Editing a minibinder against a blue copper domain

A histidine sits in a loop on the surface of a blue (type 1) copper domain-containing protein from Chitinophagaceae. Around it, neighbouring loops present oily side chains, a glutamine and acidic groups, and together they form the site for a helical minibinder of 76 residues. All the structures and changes in binding described here are computed, and none has been measured.

The target, which may be one domain of the full protein: MALSGCNGDKGKQANKTYTVVIQQMKFTPADLTVNEGDTVIWINKDIVEHNVTTETKDWSSPNLSPGMSWNKVMVKSAAYSCTLHPVMKGSLKVK

The starting binder: QMMMMQQQQQQQGEESEEEAFLRVMERDLKAMLKHLKSGRPLGEPIRELLEYYKRVAEEEGHEYLRELVEEVMKLL

A model of the two together, with the target as the first chain:
């Protein structure tokens, strides 16, 4: 098996992964800009459940218990909130 | 405030917005209770949520939620 023939990222722009922390009733960072194809991971470090639901409702994470995470490959900008705690707002800008 | 949202009949609906809020409130209070029983304090935004829930339970007359708030308060 010729594993050495795979140089991985040579000549291609690698997608990036960003983390949004959910803690103390907020998303951090609350506003995030990424490129199309990047992955965003939300991790719930709070003691209550949270979710990530777009204002248009075109996608939603499941409810995330404390310590759980969820990821999504970004294709479209979105404003989002936690529907369990609607004062919590975040936004994604996808370039 | 968020509780003032107009209830709407749901064809597939399930819960009213009020019922959904109360269920979230119950789950949050139980999570706070579990956290406090592990010996760890609540952070300030979670304590503010608890204070909000205390007012809701007192004003809305939901006996079971009021009792749950009282259990959480005992452990603060």

That histidine is the target's His85. In the starting model, the binder's second helix lies across His85, Leu84, Ile47, Val48 and Glu49, while its third helix meets Gln24, Met25 and Ile47. Each step edits the working design, the best so far, and is compared with it. Edited residues always belong to the binder.

The first step is Met32Lys, in the second helix, where the methionine only grazes the target's Ile47. Computed binding drops sharply, and the edit is discarded. No reliable pose emerges for the variant. A likely reason is that lysine brings a charge to the edge of an oily patch, though the methionine may also support the binder's own fold.

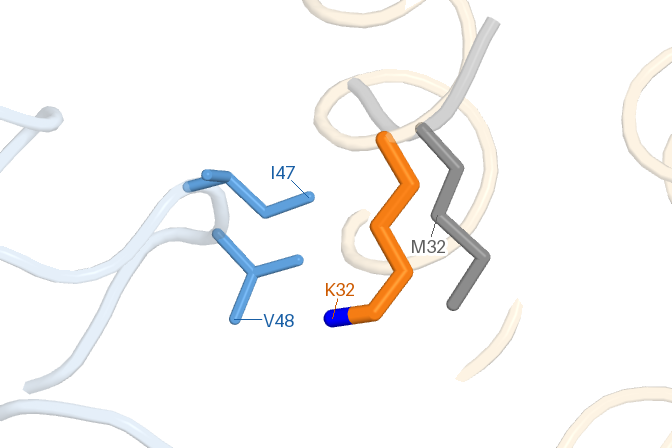
Met32Lys, laid onto the earlier pose near the target's Ile47 and Val48, with the old side chain in gray, the new one in orange and target residues in blue. These views use one predicted model apiece and draw its polar contacts as dashes; the discussion ignores those that don't recur across predictions.

Next door, Ala31Asp replaces an alanine in faint contact with the target's Ile47 and Val48. The variant scores level with the working design and is not kept. The aspartate rests against Val48, and the binder's Arg27 now packs against the target's Glu49. This position seems able to hold a charge, perhaps because it can reach water.

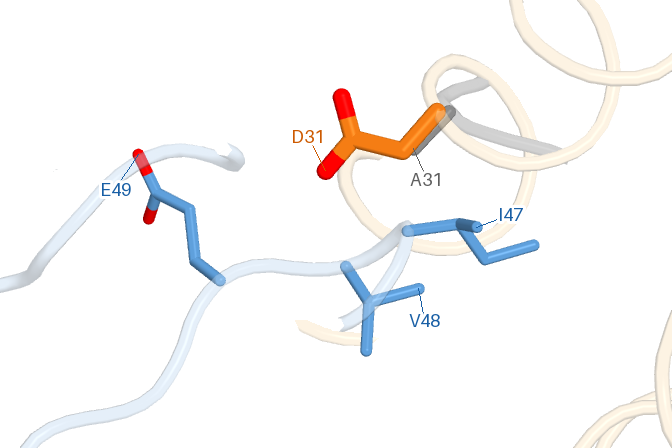
Ala31Asp beside the target's Ile47, Val48 and Glu49.

Ile46Asp changes a residue of the third helix that lies against the target's Met25 and Ile47. It scores far below the working design, with no trustworthy placement on the target. Aspartate probably fails to replace the oily contact, and it brings a negative charge toward the target's own Asp46.

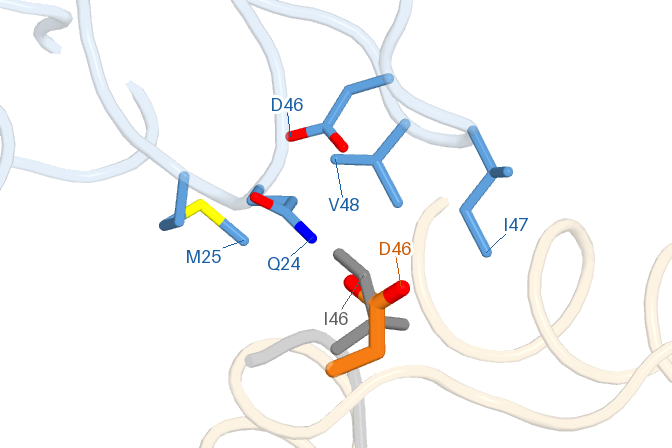
Ile46Asp with the target's Gln24, Met25, Asp46, Ile47 and Val48.

Then comes Asp28Tyr. This aspartate in the second helix sits against the target's Val48 and His85 and makes a hydrogen bond to the histidine. Computed binding goes down steeply, and the model cannot settle on a pose. Tyrosine removes the short, charged partner of His85, and its ring is probably too large for the space.

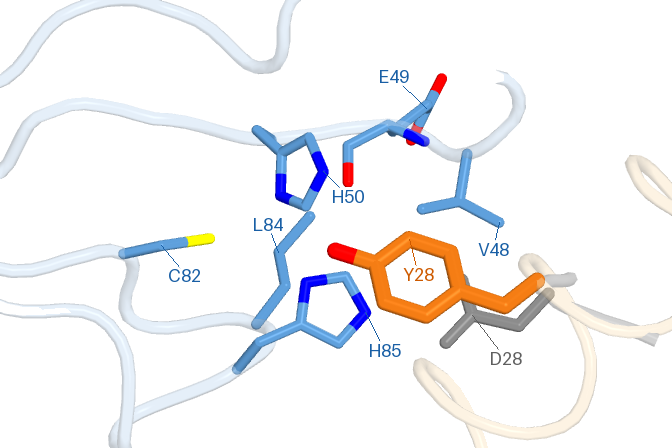
Asp28Tyr, laid onto the earlier pose among the target's Val48, Glu49, His50, Cys82, Leu84 and His85.

Met2Trp alters the beginning of the first helix, where the methionine has no lasting contact with the target. Computed binding holds steady, and the working design stays as it is. The tryptophan finds no partner either, so its large surface has nothing to contribute.

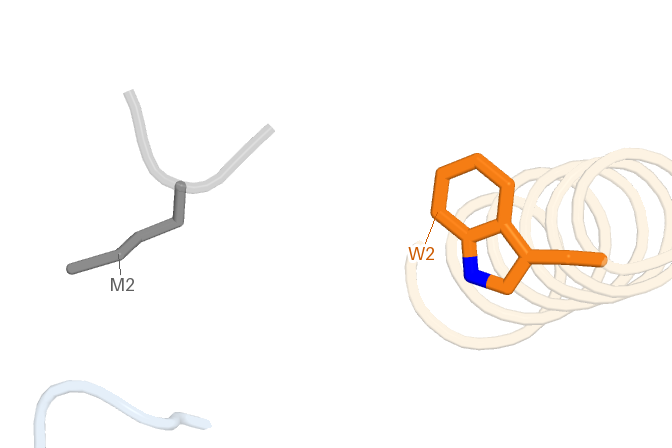
Met2Trp, with the old binder laid onto the new pose and no target residue close enough to draw.

Gly43Trp falls in the loop leading into the third helix, at a glycine that brushes the target's Gln24. The result is a large fall in computed binding, with no dependable pose. Glycine takes little room and allows backbone angles that other residues resist, and either property could matter in this turn.

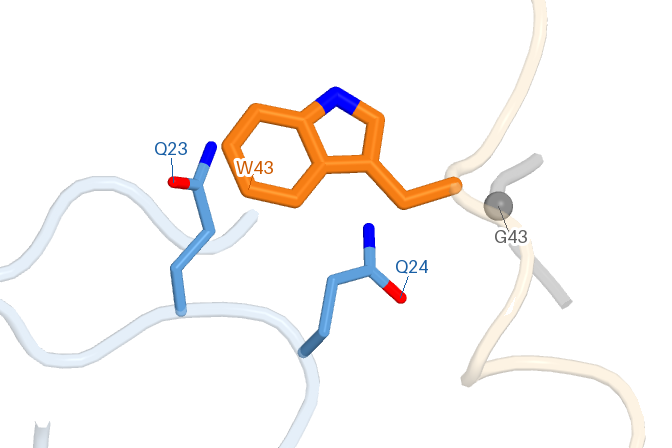
Gly43Trp near the target's Gln23 and Gln24.

Gly43Leu tries a medium-sized oily side chain at the same glycine beside Gln24. It scores plainly below the working design, so the glycine stays. The leucine makes no stable contact with the target. Taken with the tryptophan, this suggests that a side chain here crowds or strains the turn and earns nothing in return.

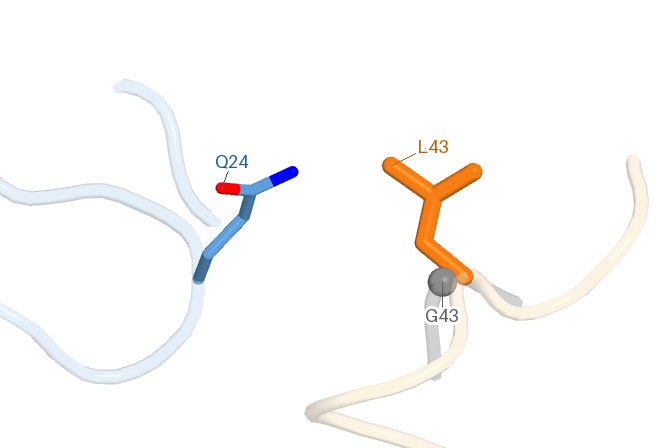
Gly43Leu beside the target's Gln24.

Leu65Ala + Val72Thr changes residues in the fourth helix, neither of which holds a contact with the target. Computed binding goes up, and the pair enters the working design. The new residues also stay clear of the target, so the contacts do not explain the gain. Altered packing within the binder is possible, and neither edit can be credited alone.

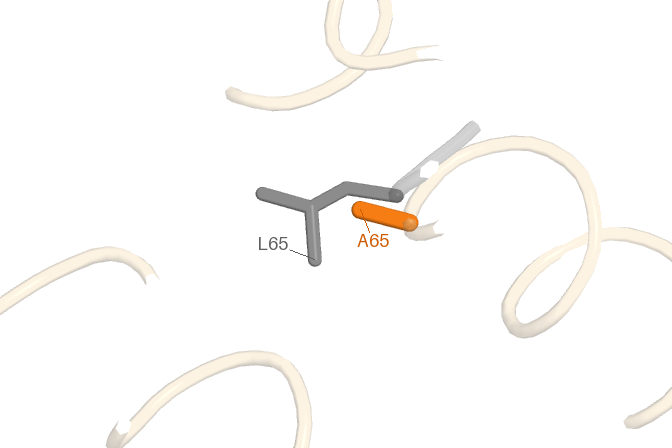
Leu65Ala, with no target residue close enough to draw.

Pro45Gly, near the start of the third helix, removes a ring that rests on the target's Gln24 and Met25. The variant scores above the working design and takes its place. The backbone of Gly45 now makes a hydrogen bond to Gln24, as do the backbones of the binder's Glu44 and Ile46, and Ile46 also settles against the target's Asp46.

The first turn of a helix has backbone NH groups with no partners inside the helix, but proline lacks that hydrogen and puts its ring in the way. Glycine likely opens the turn so that Gln24 can cap it. On this reading, a smaller residue improves the fit by exposing the backbone.

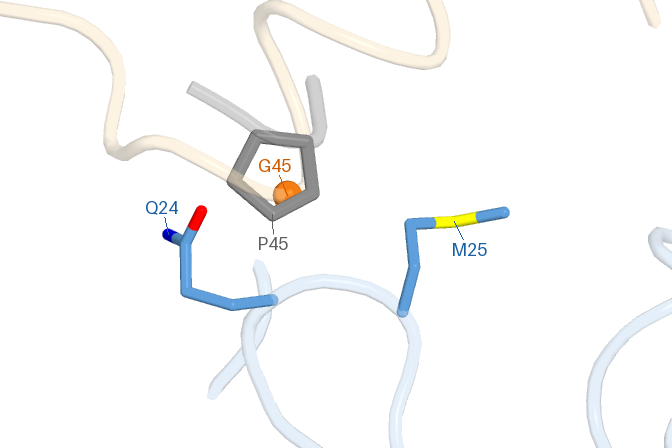
Pro45Gly next to the target's Gln24 and Met25.

Asp28Asn swaps an acid for an amide of nearly the same shape, at the residue that touches the target's Val48 and hydrogen-bonds to His85. Computed binding falls a long way, and the aspartate is retained. Asparagine still touches Val48, but its hydrogen bond goes to the backbone of Glu49, and the link to His85 is gone. Elsewhere, the binder's Met32 and Leu49 meet Val48, and the backbone of its Leu42 bonds to Gln24, without making up the loss. Since size hardly changes, the carboxylate and its pairing with the histidine appear to be what matters.

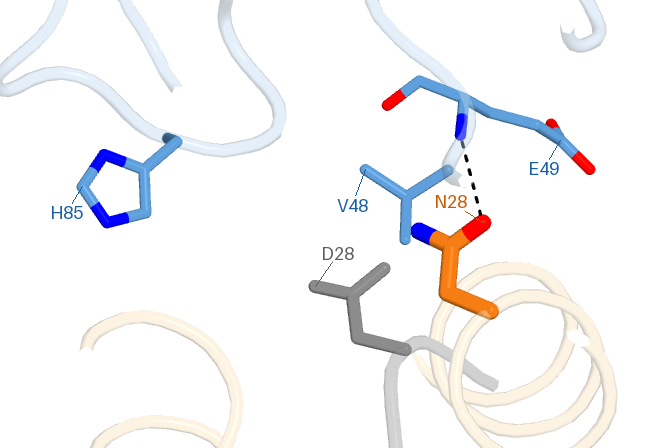
Asp28Asn with the target's Val48, Glu49 and His85.

Gln9Leu + Glu70Ala edits the first and fourth helices, at residues with no regular target contact. The pair leaves computed binding about where it was and is set aside. Neither replacement engages the target, which fits the lack of effect.

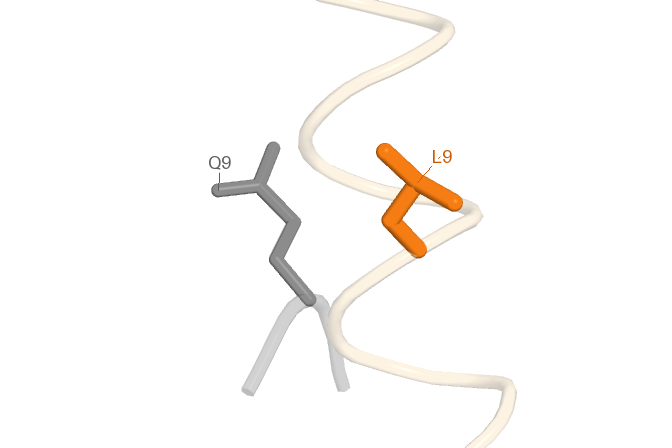
Gln9Leu, with the old binder laid onto the new pose and no target residue in range.

Met2Tyr returns to the methionine that stands clear of the target. It scores about the same as the working design, which is left unchanged. Tyrosine gains no contact, just as tryptophan gained none. The binder's Leu49, which by now rests on the target's His85, loses that contact at no evident cost.

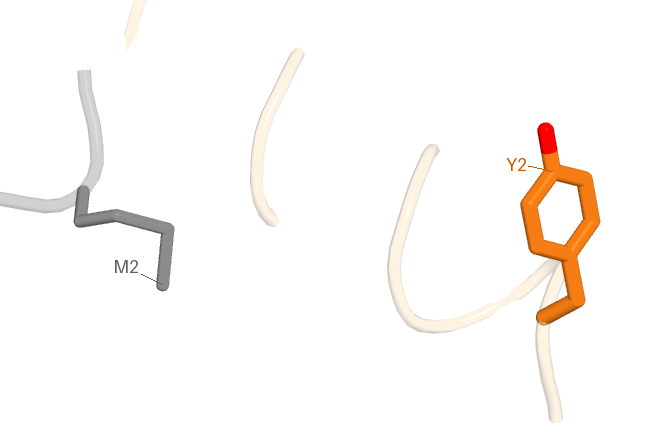
Met2Tyr, with the old binder laid onto the new pose and no target residue nearby to draw.

In Val24Asp + Ile46Asp, the valine lies against the target's Leu84, while the isoleucine touches Met25, Asp46 and Ile47 and bonds to Gln24 through its backbone. Computed binding goes down, and the pair is rejected. The binder's new Asp24 only skims Leu84. Its new Asp46 keeps contact with Ile47, but loses Met25 and Gln24 and sits close to the like charge of the target's Asp46. Lost oily contact and repulsion are plausible causes. The earlier Ile46Asp step makes that edit a suspect, but the share due to Val24Asp is unknown.

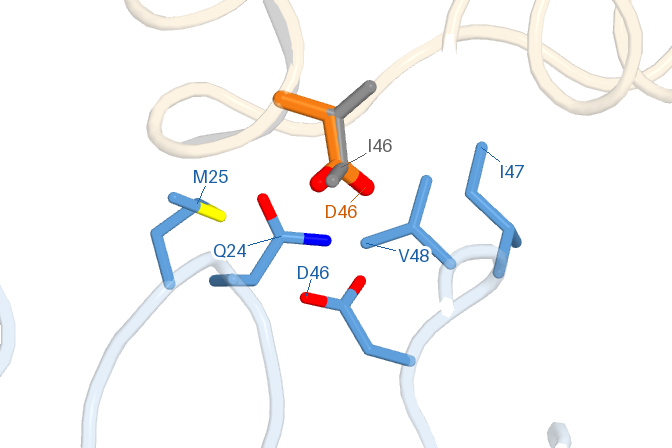
Ile46Asp, one edit of the pair, with the target's Gln24, Met25, Asp46, Ile47 and Val48.

Asp28Arg + Gly43Gln replaces both the aspartate that meets the target's Val48 and His85 and the loop glycine at the edge of Gln24. This variant scores far below the working design and yields no convincing pose. Arginine reverses the charge beside the histidine and adds length, while glutamine puts a side chain into the turn. Other single edits at each position have lowered computed binding, so either could be responsible.

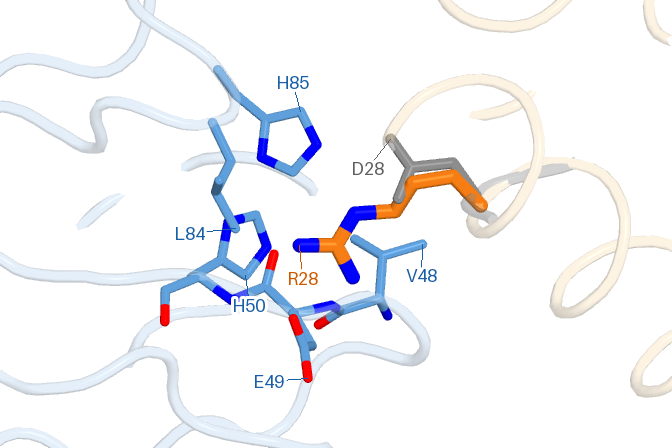
Asp28Arg, laid onto the earlier pose near the target's Val48, Glu49, His50, Leu84 and His85.

Gly45Thr + Ile46Gln changes neighbours whose backbones bond to the target's Gln24, with the isoleucine also touching Met25, Asp46 and Ile47. Computed binding goes down heavily, and neither edit is carried forward. Yet the new residues find partners: threonine hydrogen-bonds to Gln24, including its backbone, and rests on Gln24 and Met25, while glutamine hydrogen-bonds to Gln24 and Asp46 and touches Ile47.

What disappears is position 46's contact with Met25, the backbone bond from the binder's Glu44 to Gln24, and its Leu49's contact with His85. The edits cannot be separated, but side-chain hydrogen bonds, which must compete with water, seem a poor trade for an open helix end and an oily anchor.

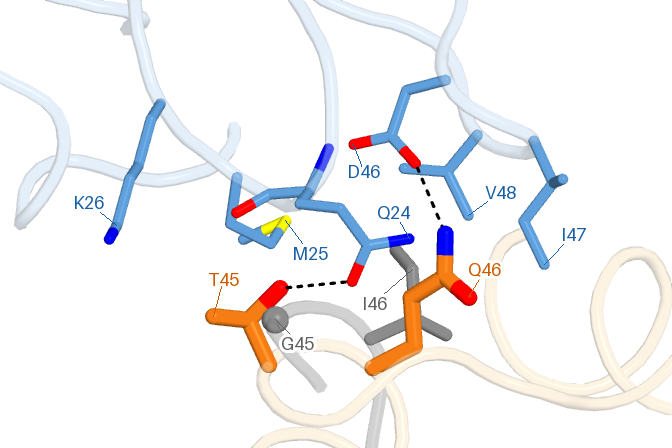
Gly45Thr and Ile46Gln with the target's Gln24, Met25, Lys26, Asp46, Ile47 and Val48.

Met4Glu puts an acid in the first helix, in place of a methionine without a regular target partner. There is no real change in computed binding, and the edit is dropped. The glutamate stays off the target too, apparently too distant for its charge to matter.

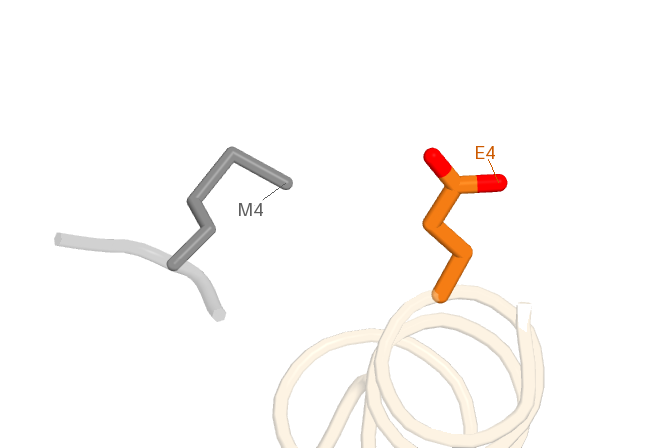
Met4Glu, with the old binder laid onto the new pose and no target residue close enough to show.

Gln10Asn + Tyr52Phe shortens an amide in the first helix and removes a hydroxyl in the third, both at residues lacking a stable target contact. The variant scores on a par with the working design and is not adopted. These modest changes create no contact, even though position 52 lies on a helix that meets the target.

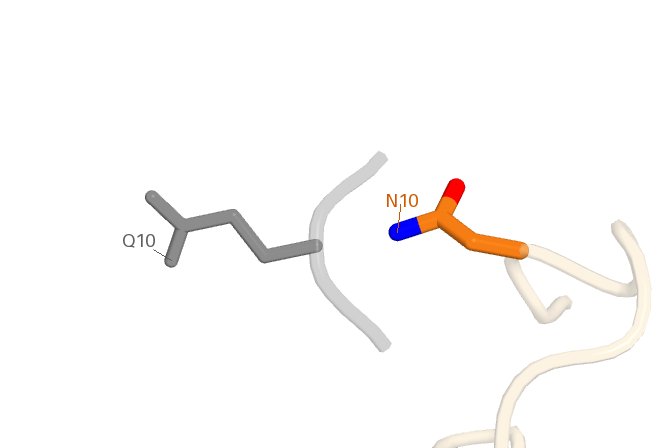
Gln10Asn, with the old binder laid onto the new pose and no target residue within drawing distance.

Gln7Glu turns an amide into an acid at another position that does not engage the target. Computed binding is essentially unchanged, so the glutamine remains. The glutamate has no partner either. Compare position 28, where exchanging acid and amide is costly: the effect of an edit depends on what faces it.

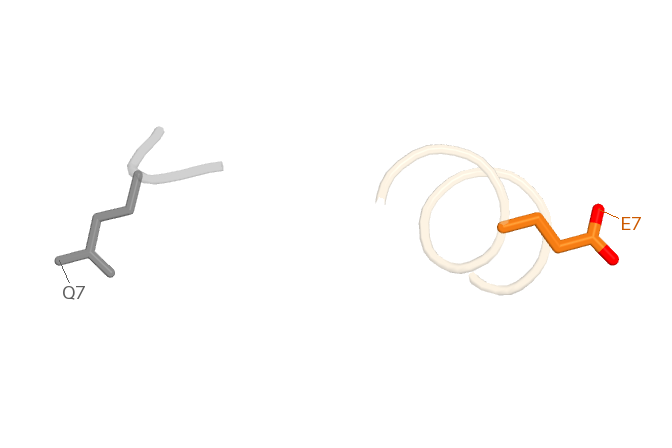
Gln7Glu, with the old binder laid onto the new pose and no target residue near enough to appear.

Met2Tyr + Glu44Pro combines an edit away from the interface with one at a glutamate whose backbone bonds to the target's Gln24. The pair scores about even with the working design and is not taken up. Tyrosine again makes no contact. Proline, lacking a backbone NH, loses the bond and only brushes Gln24. That bond therefore looks dispensable, perhaps because those from positions 45 and 46 suffice, or because proline suits the very start of a helix.

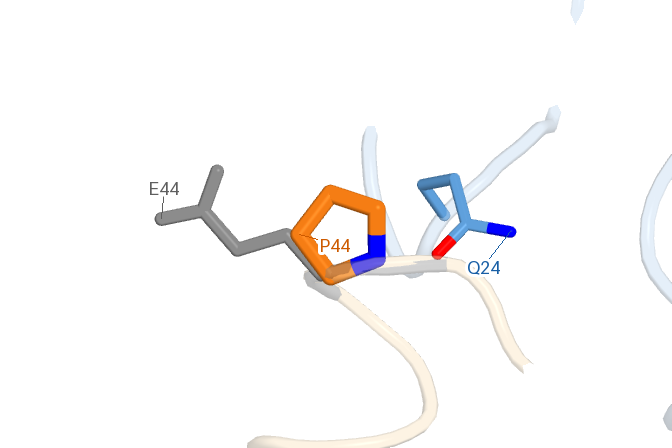
Glu44Pro beside the target's Gln24.

The best design overall carries Pro45Gly + Leu65Ala + Val72Thr. Its computed binding is far above that of the starting binder, and its interface is predicted with confidence.

Its sequence is: QMMMMQQQQQQQGEESEEEAFLRVMERDLKAMLKHLKSGRPLGEGIRELLEYYKRVAEEEGHEYARELVEETMKLL

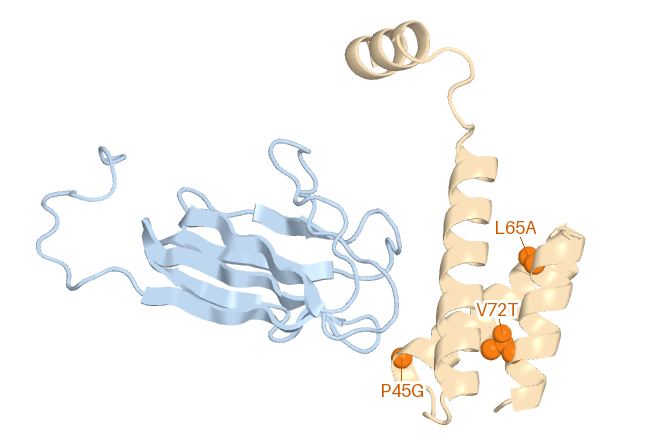
The whole final complex, with the target in pale blue, the binder in pale orange and the side chains that differ from the start as orange spheres.

For this target, the predictions favor a short acid facing His85, supplied by the binder's Asp28, where even asparagine falls far short. They favor an oily side chain at binder position 46, against the target's Met25 and Ile47. Around the target's Gln24 they favor small residues and accessible backbone: glycine at 43, and glycine over proline at 45, with more freedom at 44.

The rest of the modelled interface pairs the binder's Val24 with Leu84, its Arg27 with Glu49 in a salt bridge, its His35 with Ile47, and its Leu49 with Met25 and His85. None of these is edited in isolation, so their individual worth is unknown. Alanine at 65 and threonine at 72 are favored as a pair, for reasons the contacts do not reveal, while the edits tried in the first helix make little difference.

The predictions argue against lysine at binder position 32, bulk in the loop at 43, an acid at 46 beside the target's Asp46, and giving up the carboxylate that meets His85, even when new contacts appear elsewhere.